A tyrosine in a helix of glutathione transferase from Panagrellus redivivus lay at the heart of the site, offering a nanobody both an aromatic ring and backbone groups for hydrogen bonding. Every structure and binding effect described here was computed, not measured.

Target sequence: MSRYTLNYFDFRGRGEPIRLLFKYAGVEFKDVRIQLADWRKIKPTTPTGKLPYLEVDGKILAESGAILRYLARQFKLNGDNELETAYADSTLETYRDFQANMNPYFRAYAGFSKGNVEQLYKDVYIPNRDTAFNHLGAVLAKSKSGFVVDSGVTYADIFIAEHITTLLSLDPSFEKTLPQFVDYQKKVFALTQIKDYIASRKVSKL

Starting nanobody: QVQLQESGGGLVQPGGSLRLSCAASGTDISLLVLGWYRQAPGKERELVASIALLGITEYAESVEGRFTISRDNVKNTLYLQMNSLKPEDTAMYYCRDEVLGSWGQGTQVTVSS

Predicted complex (target, then binder):
Amino acid sequence: MSRYTLNYFDFRGRGEPIRLLFKYAGVEFKDVRIQLADWRKIKPTTPTGKLPYLEVDGKILAESGAILRYLARQFKLNGDNELETAYADSTLETYRDFQANMNPYFRAYAGFSKGNVEQLYKDVYIPNRDTAFNHLGAVLAKSKSGFVVDSGVTYADIFIAEHITTLLSLDPSFEKTLPQFVDYQKKVFALTQIKDYIASRKVSKL
Amino acid sequence: QVQLQESGGGLVQPGGSLRLSCAASGTDISLLVLGWYRQAPGKERELVASIALLGITEYAESVEGRFTISRDNVKNTLYLQMNSLKPEDTAMYYCRDEVLGSWGQGTQVTVSS
């Protein structure tokens, strides 16, 4: 009976920010969790050969970024005016550039590619992390809310806070070097609408 | 910081087996990228086996088929099962945190009749 069905793998990845938006809004959705062992069989049946995709009243919406923006608009998690919406979007896309730029380290760390993990950590991951969190730090310092925009929490905050979960796993220096962003994550995860879900969700490597 | 402690080395005859252990503390071993290395007298330290976050393993050609790297997340311990041991496997064996480059103290394996 759910209007919404999320199709993603049985881990956090690109699906978890989407799940968090549903939990924040208190909106029911069917959380379809595809096992990796089944992916080869299921892949040809998907709209783009990729996950996630969202079903909305039987209609298909692909691409995690598009899904996030759509739900943020539906759930009023996109700022209070057009310029705030643009700033949330700008912050999210700048952060997604960081995710793309650190990808060689992520893939080597996870085992998806070969590489010198120590060198990638020092030469690729650290410089990109520092640039990204320097930018986020400046954004948060200008904000009156403690979130990316003045009006309060948006999908950009939820997205970034969730990714910090992954950074705490793969970056042994993150908490010591960047404790203010651990505090930022804790603020987002302490939101009444999601704190119980965060506390009870299954532990996931990715 | 991660602390690593190897054990299980010893003297063994050619063809024998040993299991090395590397106990981790200060973090969850299931989140680490880890390797076993060895250093024979007069040689450079070399990678023997590695295990990435998702459990994907790699082996040096000289040990493939004979050695198995694994981890036990409950005991927070990395293992190296060494079978069909040869005199050329004689070395000090080290476990390593591949991200930070942190080493354990080492455990000696000696394969001799």
């Amino acid at each position: 009976m759910s209007r919404y069905t999320l199709n993603y793998f049985d881990f956090r990845g690109r699906g978890e920010p989407i799940r968090l938006l549903f939990k924040y809004a208190g909106v029911e959705f069917k959380d379809v969790r595809i096992q990796l062992a089944d992916w080869r069989k299921i892949k040809p049946t998907t709209p783009t050969g990729k996950l996630p995709y969202l079903e909305v009243d039987g209609k298909i919406l692909a691409e995690s970024g598009a899904i996030l923006r759509y739900l943020a608009r539906q759930f009023k998690l996109n700022g209070d005016n057009e310029l705030e919406t643009a700033y949330a979007d700008s912050t999210l896309e700048t952060y997604r550039d960081f995710q793309a730029n650190m990808n060689p380290y992520f893939r080597a760390y996870a085992g998806f590619s070969k590489g010198n993990v120590e060198q990638l950590y020092k030469d690729v991951y650290i410089p990109n992390r520092d640039t990204a969190f320097n930018h986020l730090g400046a954004v948060l310092a200008k904000s009156k809310s403690g979130f990316v925009v003045d009006s309060g929490v948006t999908y950009a905050d939820i997205f970034i806070a969730e990714h910090i979960t992954t950074l705490l796993s793969l970056d042994p220096s993150f908490e010591k070097t960047l404790p203010q962003f651990v505090d930022y994550q804790k603020k987002v995860f302490a939101l009444t609408q999601i704190k119980d879900y965060i506390a009870s969700r299954k532990v996931s490597k990715l | 910081q991660v602390q690593l402690q190897e054990s299980g080395g010893g003297l063994v005859q050619p063809g024998g087996s040993l299991r090395l252990s590397c106990a981790a503390s200060g973090t969850d071993i299931s989140l680490l990228v880890l390797g076993w290395y060895r250093q024979a007298p007069g040689k450079e330290r070399e990678l023997v086996a590695s295990i990435a976050l998702l459990g994907i393993t790699e082996y040096a050609e000289s040990v493939e088929g004979r050695f198995t790297i694994s981890r036990d997340n409950v005991k927070n311990t990395l293992y190296l099962q060494m079978n069909s041991l040869k005199p050329e496997d004689t070395a000090m064996y080290y476990c390593r945190d591949e991200v930070l480059g942190s080493w354990g103290q080492g455990t000696q394996v000696t394969v001799s009749s």

Numbering runs sequentially along each chain, without an antibody scheme. That tyrosine, target Y109, met binder L31 and V33 from CDR1, L53 from CDR2 and V99 from CDR3. CDR2 also followed the target's A110 to K114 stretch and reached K205 and L206, while CDR3 lay against target V117, E118, Y121 and P172. Each candidate was built on the current lead, initially the starting nanobody, and compared with it.

## Candidate 1: position 58

E58->D ranked higher and became the current lead. In CDR2, the glutamate had merely rested against target K114, whereas the aspartate formed a salt bridge with it. The shorter side chain probably placed the same charge at a better distance from the lysine.

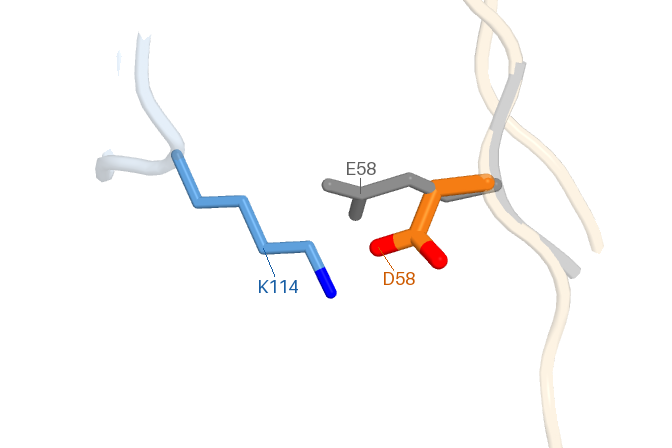
E58->D beside target K114, with the old side chain in gray, the new one in orange and the target in blue. Only one of the repeated predictions is pictured each time, with dashes for its possible hydrogen bonds; the description keeps to bonds found in a majority of the models.

## Candidate 2: positions 52 and 58

A52->T + D58->E was predicted to be neutral, and the lead stood. In CDR2, A52 had only grazed target A108 to G111; threonine hydrogen-bonded to the A110 backbone and leaned on G111. Meanwhile, restoring glutamate gave up the K114 salt bridge, so a gain and a loss may have cancelled.

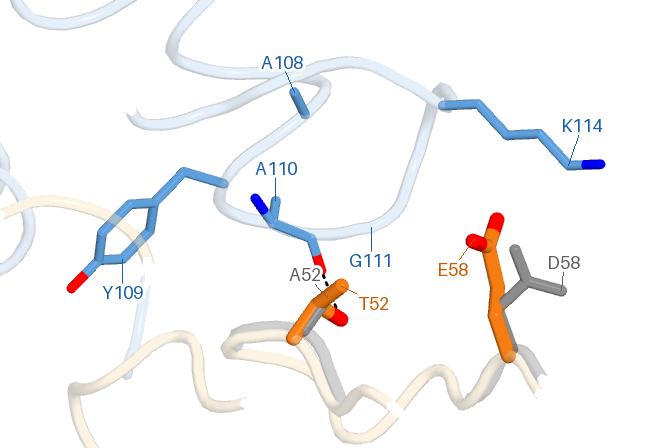
A52->T + D58->E with target A108 to G111 and K114.

## Candidate 3: positions 56 and 99

I56->S + V99->F scored far below the current lead and was dropped. Binder I56 had covered target G111, and V99 had nestled among target Y109, V117, Y121 and P172. The candidate could not be placed reliably on the target. Crowding by the phenyl ring or loss of the isoleucine's nonpolar surface might have been responsible.

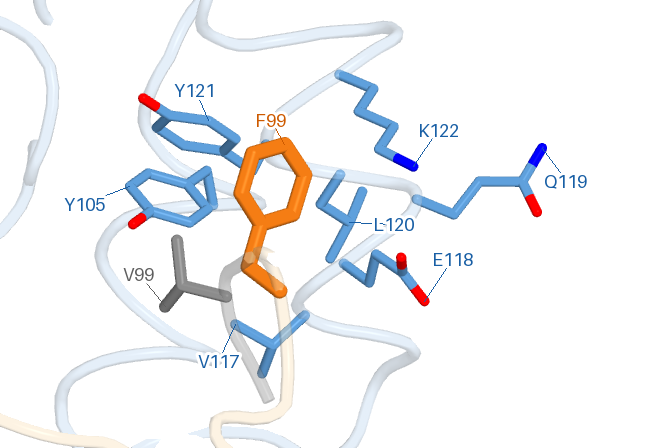
V99->F laid onto the earlier design's pose, with target Y105 and V117 to K122.

## Candidate 4: positions 52 and 55

A52->S + G55->D was predicted to boost binding greatly and became the current lead. Serine added a hydrogen bond to the target's A110 backbone. Where G55 had made no lasting contact, aspartate brushed target K205, perhaps adding loose electrostatic attraction. Binder S30 also gained a backbone hydrogen bond to K205, while L53 lost its contact with A110. Neither mutation was tested alone, so the credit belonged to the pair.

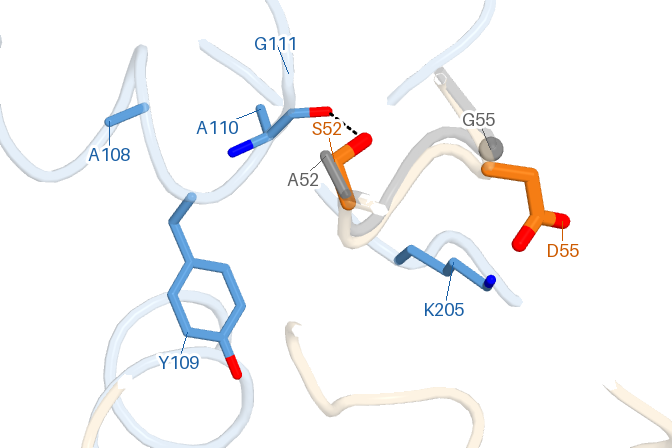
A52->S + G55->D with target A108 to G111 and K205.

## Candidate 5: position 54

L54->F ranked lower and was set aside. The CDR2 leucine had touched target A110, F112 and L206 while making a backbone-to-backbone hydrogen bond with A110. Phenylalanine kept those nonpolar contacts and reached K205, but lost the bond. Accommodating the ring probably shifted the loop.

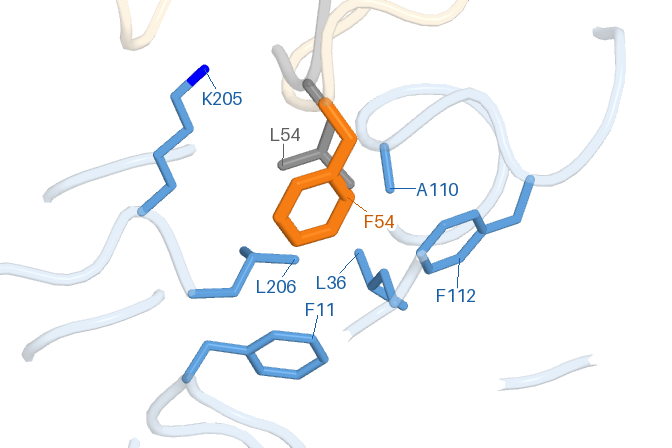
L54->F among target F11, L36, A110, F112, K205 and L206.

## Candidate 6: position 52

S52->D was predicted to be strongly deleterious and was discarded. Serine had bonded to the target's A110 backbone; with aspartate, no dependable model of the complex emerged. A carboxylate is costly to strip of water and cannot donate a hydrogen bond, which plausibly made it a poor neighbour for backbone carbonyls.

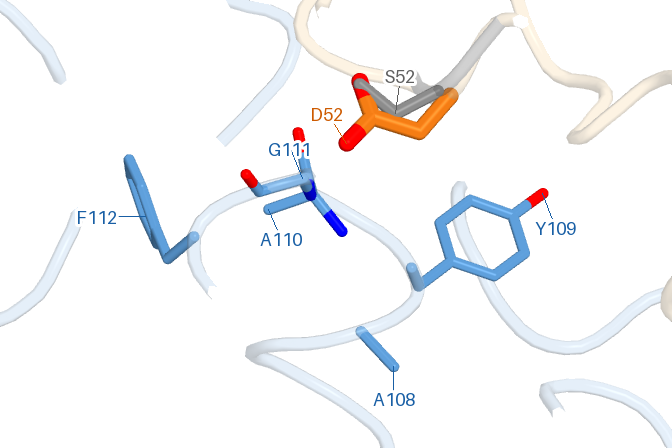
S52->D laid onto the earlier design's pose, with target A108 to F112.

## Candidate 7: positions 53 and 96

L53->V + R96->K scored level with the current lead and was not adopted. Valine retained the backbone hydrogen bonds to target Y109 and K205 but no longer packed against K205 or L206. In CDR3, lysine preserved arginine's salt bridge to target E118. Binder L54 lost its bond to A110, while binder I56 and E98 gained contacts with target F112 and V117, respectively, possibly in compensation.

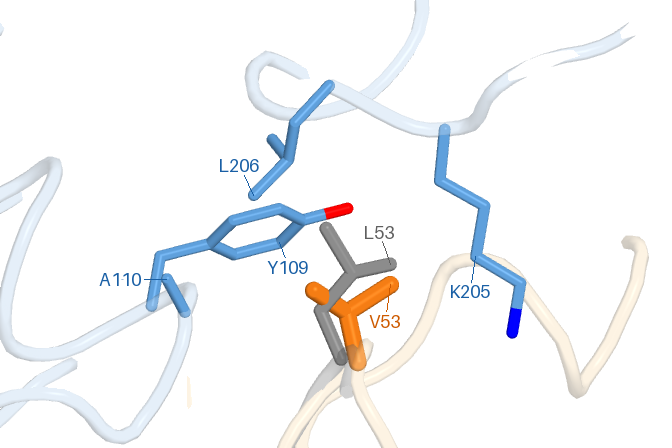
L53->V with target Y109, A110, K205 and L206.

## Candidate 8: positions 53 and 100

L53->H + L100->Y ranked far lower, leaving the lead unchanged. Histidine still hydrogen-bonded to target Y109 and K205, but leucine's backbone-to-backbone pairing with Y109 was gone, and packing moved from K205 and L206 to A110. In CDR3, tyrosine kept leucine's contact with target P172 and added Y121 and a bond to the S173 backbone. Binder L54 lost its A110 bond, and V99 its V117 contact. The rings may have displaced both loops, though neither could be singled out.

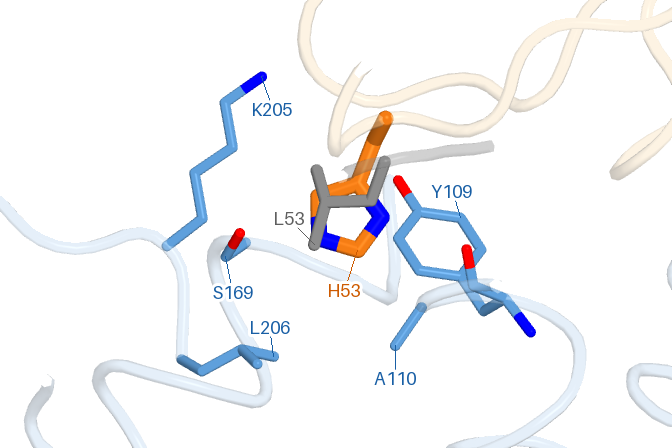
L53->H with target Y109, A110, S169, K205 and L206.

## Candidate 9: positions 98 and 99

E98->K + V99->I was predicted to diminish binding sharply and was not kept. Binder E98 had made a backbone-to-backbone hydrogen bond with target E118; lysine lost it and lay against V117, despite a charge opposite to that of E118. Isoleucine kept valine's partners and added target Y105, and binder L100 reached Y121. The extra packing evidently did not offset the damage.

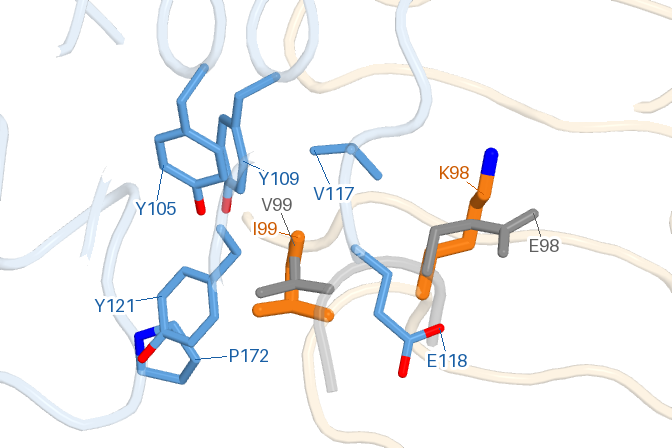
E98->K + V99->I with target Y105, Y109, V117, E118, Y121 and P172.

## Candidate 10: position 99

V99->I alone was predicted to be neutral, so valine stayed. Isoleucine met the same target residues, Y109, V117, Y121 and P172. Elsewhere, target K205 traded its bond with binder S30 for a salt bridge with D55 and contact with L54, and binder L100 touched Y121. This result pointed to E98->K as the likely liability in the previous candidate.

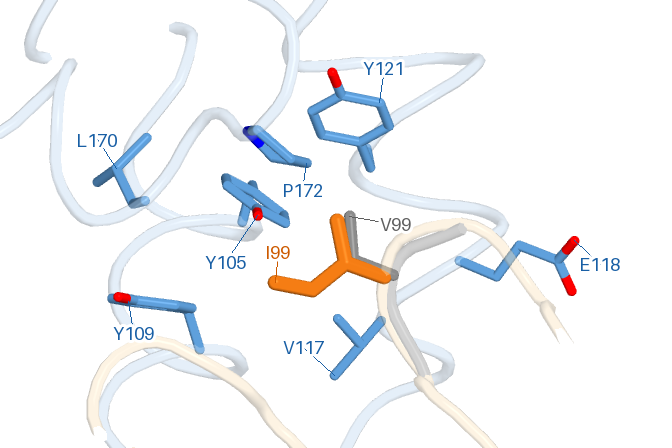
V99->I with target Y105, Y109, V117, E118, Y121, L170 and P172.

## Candidate 11: positions 58 and 100

D58->T + L100->I ranked alongside the current lead without replacing it. Threonine gave up the salt bridge to target K114, while isoleucine touched target P172 as leucine had. The contacts did not explain why no penalty appeared, but the bridge seemed dispensable in this combination.

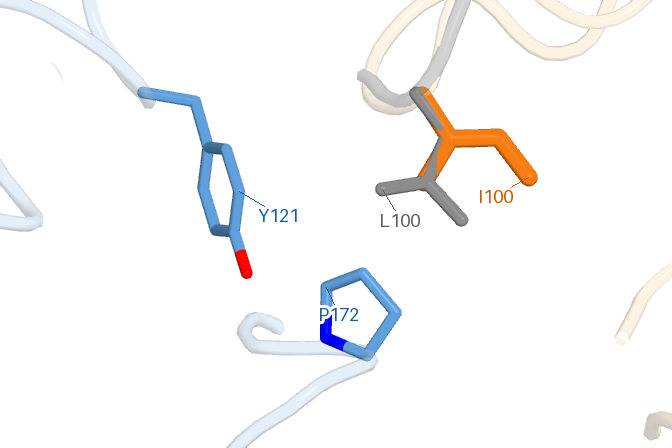
L100->I near target Y121 and P172.

## Candidate 12: position 52

S52->P scored about the same as the current lead, which was retained. Proline replaced serine's hydrogen bond with snug contact against target A110 and G111. Binder L53 regained A110, and S30 lost its bond to K205. A compact, uncharged residue apparently could serve here without a hydroxyl.

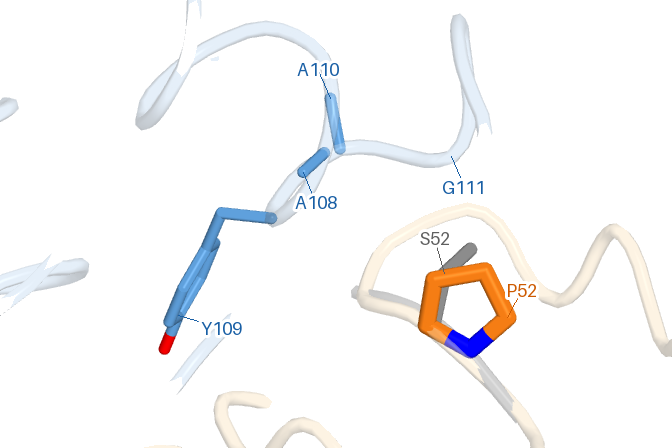
S52->P against target A108 to G111.

## Candidate 13: positions 55 and 58

D55->N + D58->A scored below the current lead and went no further. Asparagine skimmed target K205 as aspartate had, while alanine lost the K114 salt bridge. Removing negative charge near both lysines probably weakened the predicted attraction, although each mutation's share was unresolved.

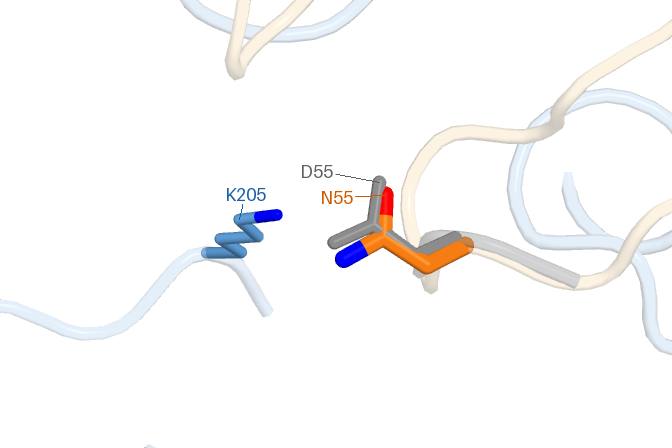
D55->N near target K205.

## Candidate 14: position 99

V99->L left predicted binding essentially unchanged and was not carried forward. Leucine kept valine's partners and reached target Y105, but binder E98 lost its backbone bond to E118 and L100 slipped away from P172. The pocket seemed to accept a larger aliphatic group without rewarding it.

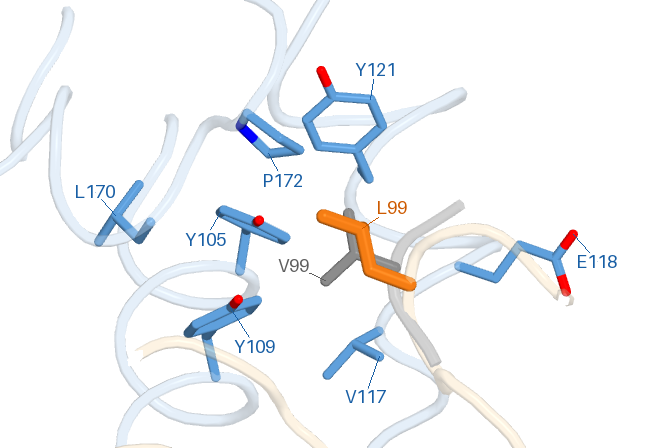
V99->L with target Y105, Y109, V117, E118, Y121, L170 and P172.

## Candidate 15: position 33

V33->I ranked far below the current lead and was rejected. Both CDR1 side chains touched target Y109, but with isoleucine, binder S30 and L54 lost their backbone bonds to K205 and A110. Each bond had been lost harmlessly in other candidates, so crowding at Y109 by the added carbon may have been the underlying problem.

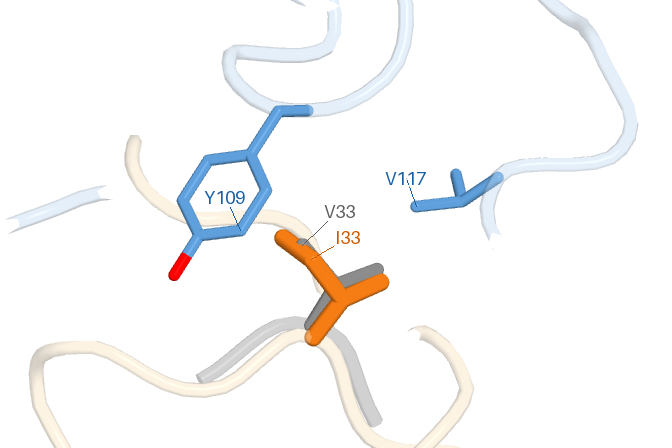
V33->I beside target Y109 and V117.

## Candidate 16: position 98

E98->I was predicted to be highly deleterious, and glutamate stayed. The backbone bond to target E118 vanished, leaving only glancing contact with V117 and E118. Binder V99 lost V117, although L100 gained Y121. Because V99->L had shed the same bond without penalty, the glutamate probably mattered in another way, perhaps by shaping CDR3.

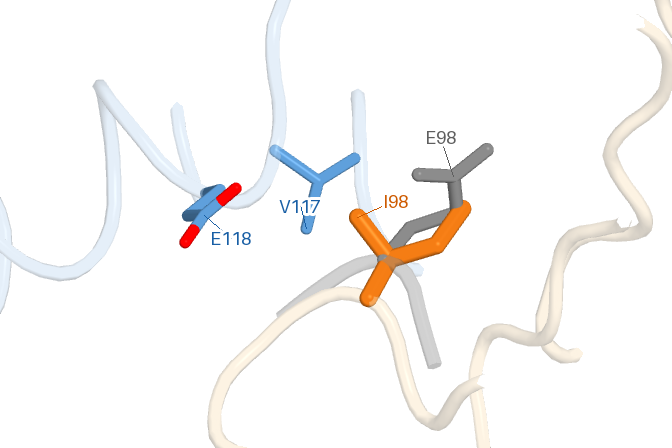
E98->I near target V117 and E118.

## What the predictions favored

The best design was candidate 4, which carried A52->S + G55->D + E58->D. It ranked far above the starting nanobody, with a confidently modelled interface.

Final nanobody: QVQLQESGGGLVQPGGSLRLSCAASGTDISLLVLGWYRQAPGKERELVASISLLDITDYAESVEGRFTISRDNVKNTLYLQMNSLKPEDTAMYYCRDEVLGSWGQGTQVTVSS

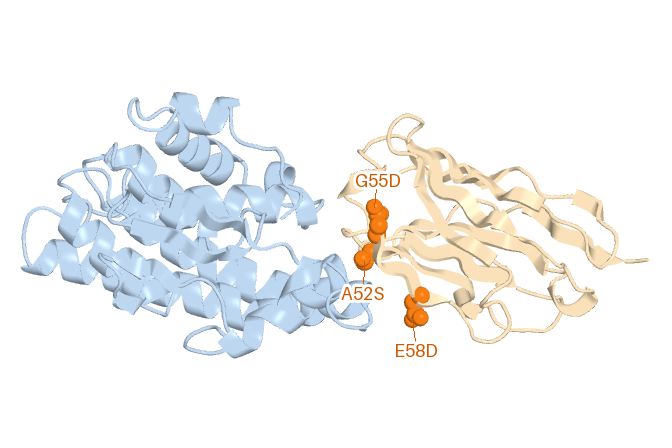
The whole final complex, with the target in pale blue, the binder in pale orange and the side chains that differ from the start as orange spheres.

The predictions favored a close aliphatic fit around target Y109, supported by backbone hydrogen bonds to Y109 and A110. On the binder, that meant valine at 33, leucine at 54, and leucine at 53, where valine passed in combination. Position 99 accepted valine, isoleucine or leucine. Position 52 suited a compact, uncharged residue such as serine or proline.

Around this core, the models favored aspartates at binder 55 and 58, facing target K205 and K114, although 58 had some latitude. Arginine or lysine at 96 paired with target E118, and glutamate was preferred at 98.

The changes to avoid were extra bulk at 33 or 54, aspartate at 52, lysine or isoleucine at 98, and removing both CDR2 aspartates together. Rings at 53, 99 and 100 remained suspect, having appeared only in paired mutations that ranked far lower. Additional contacts alone did not reliably improve predicted binding.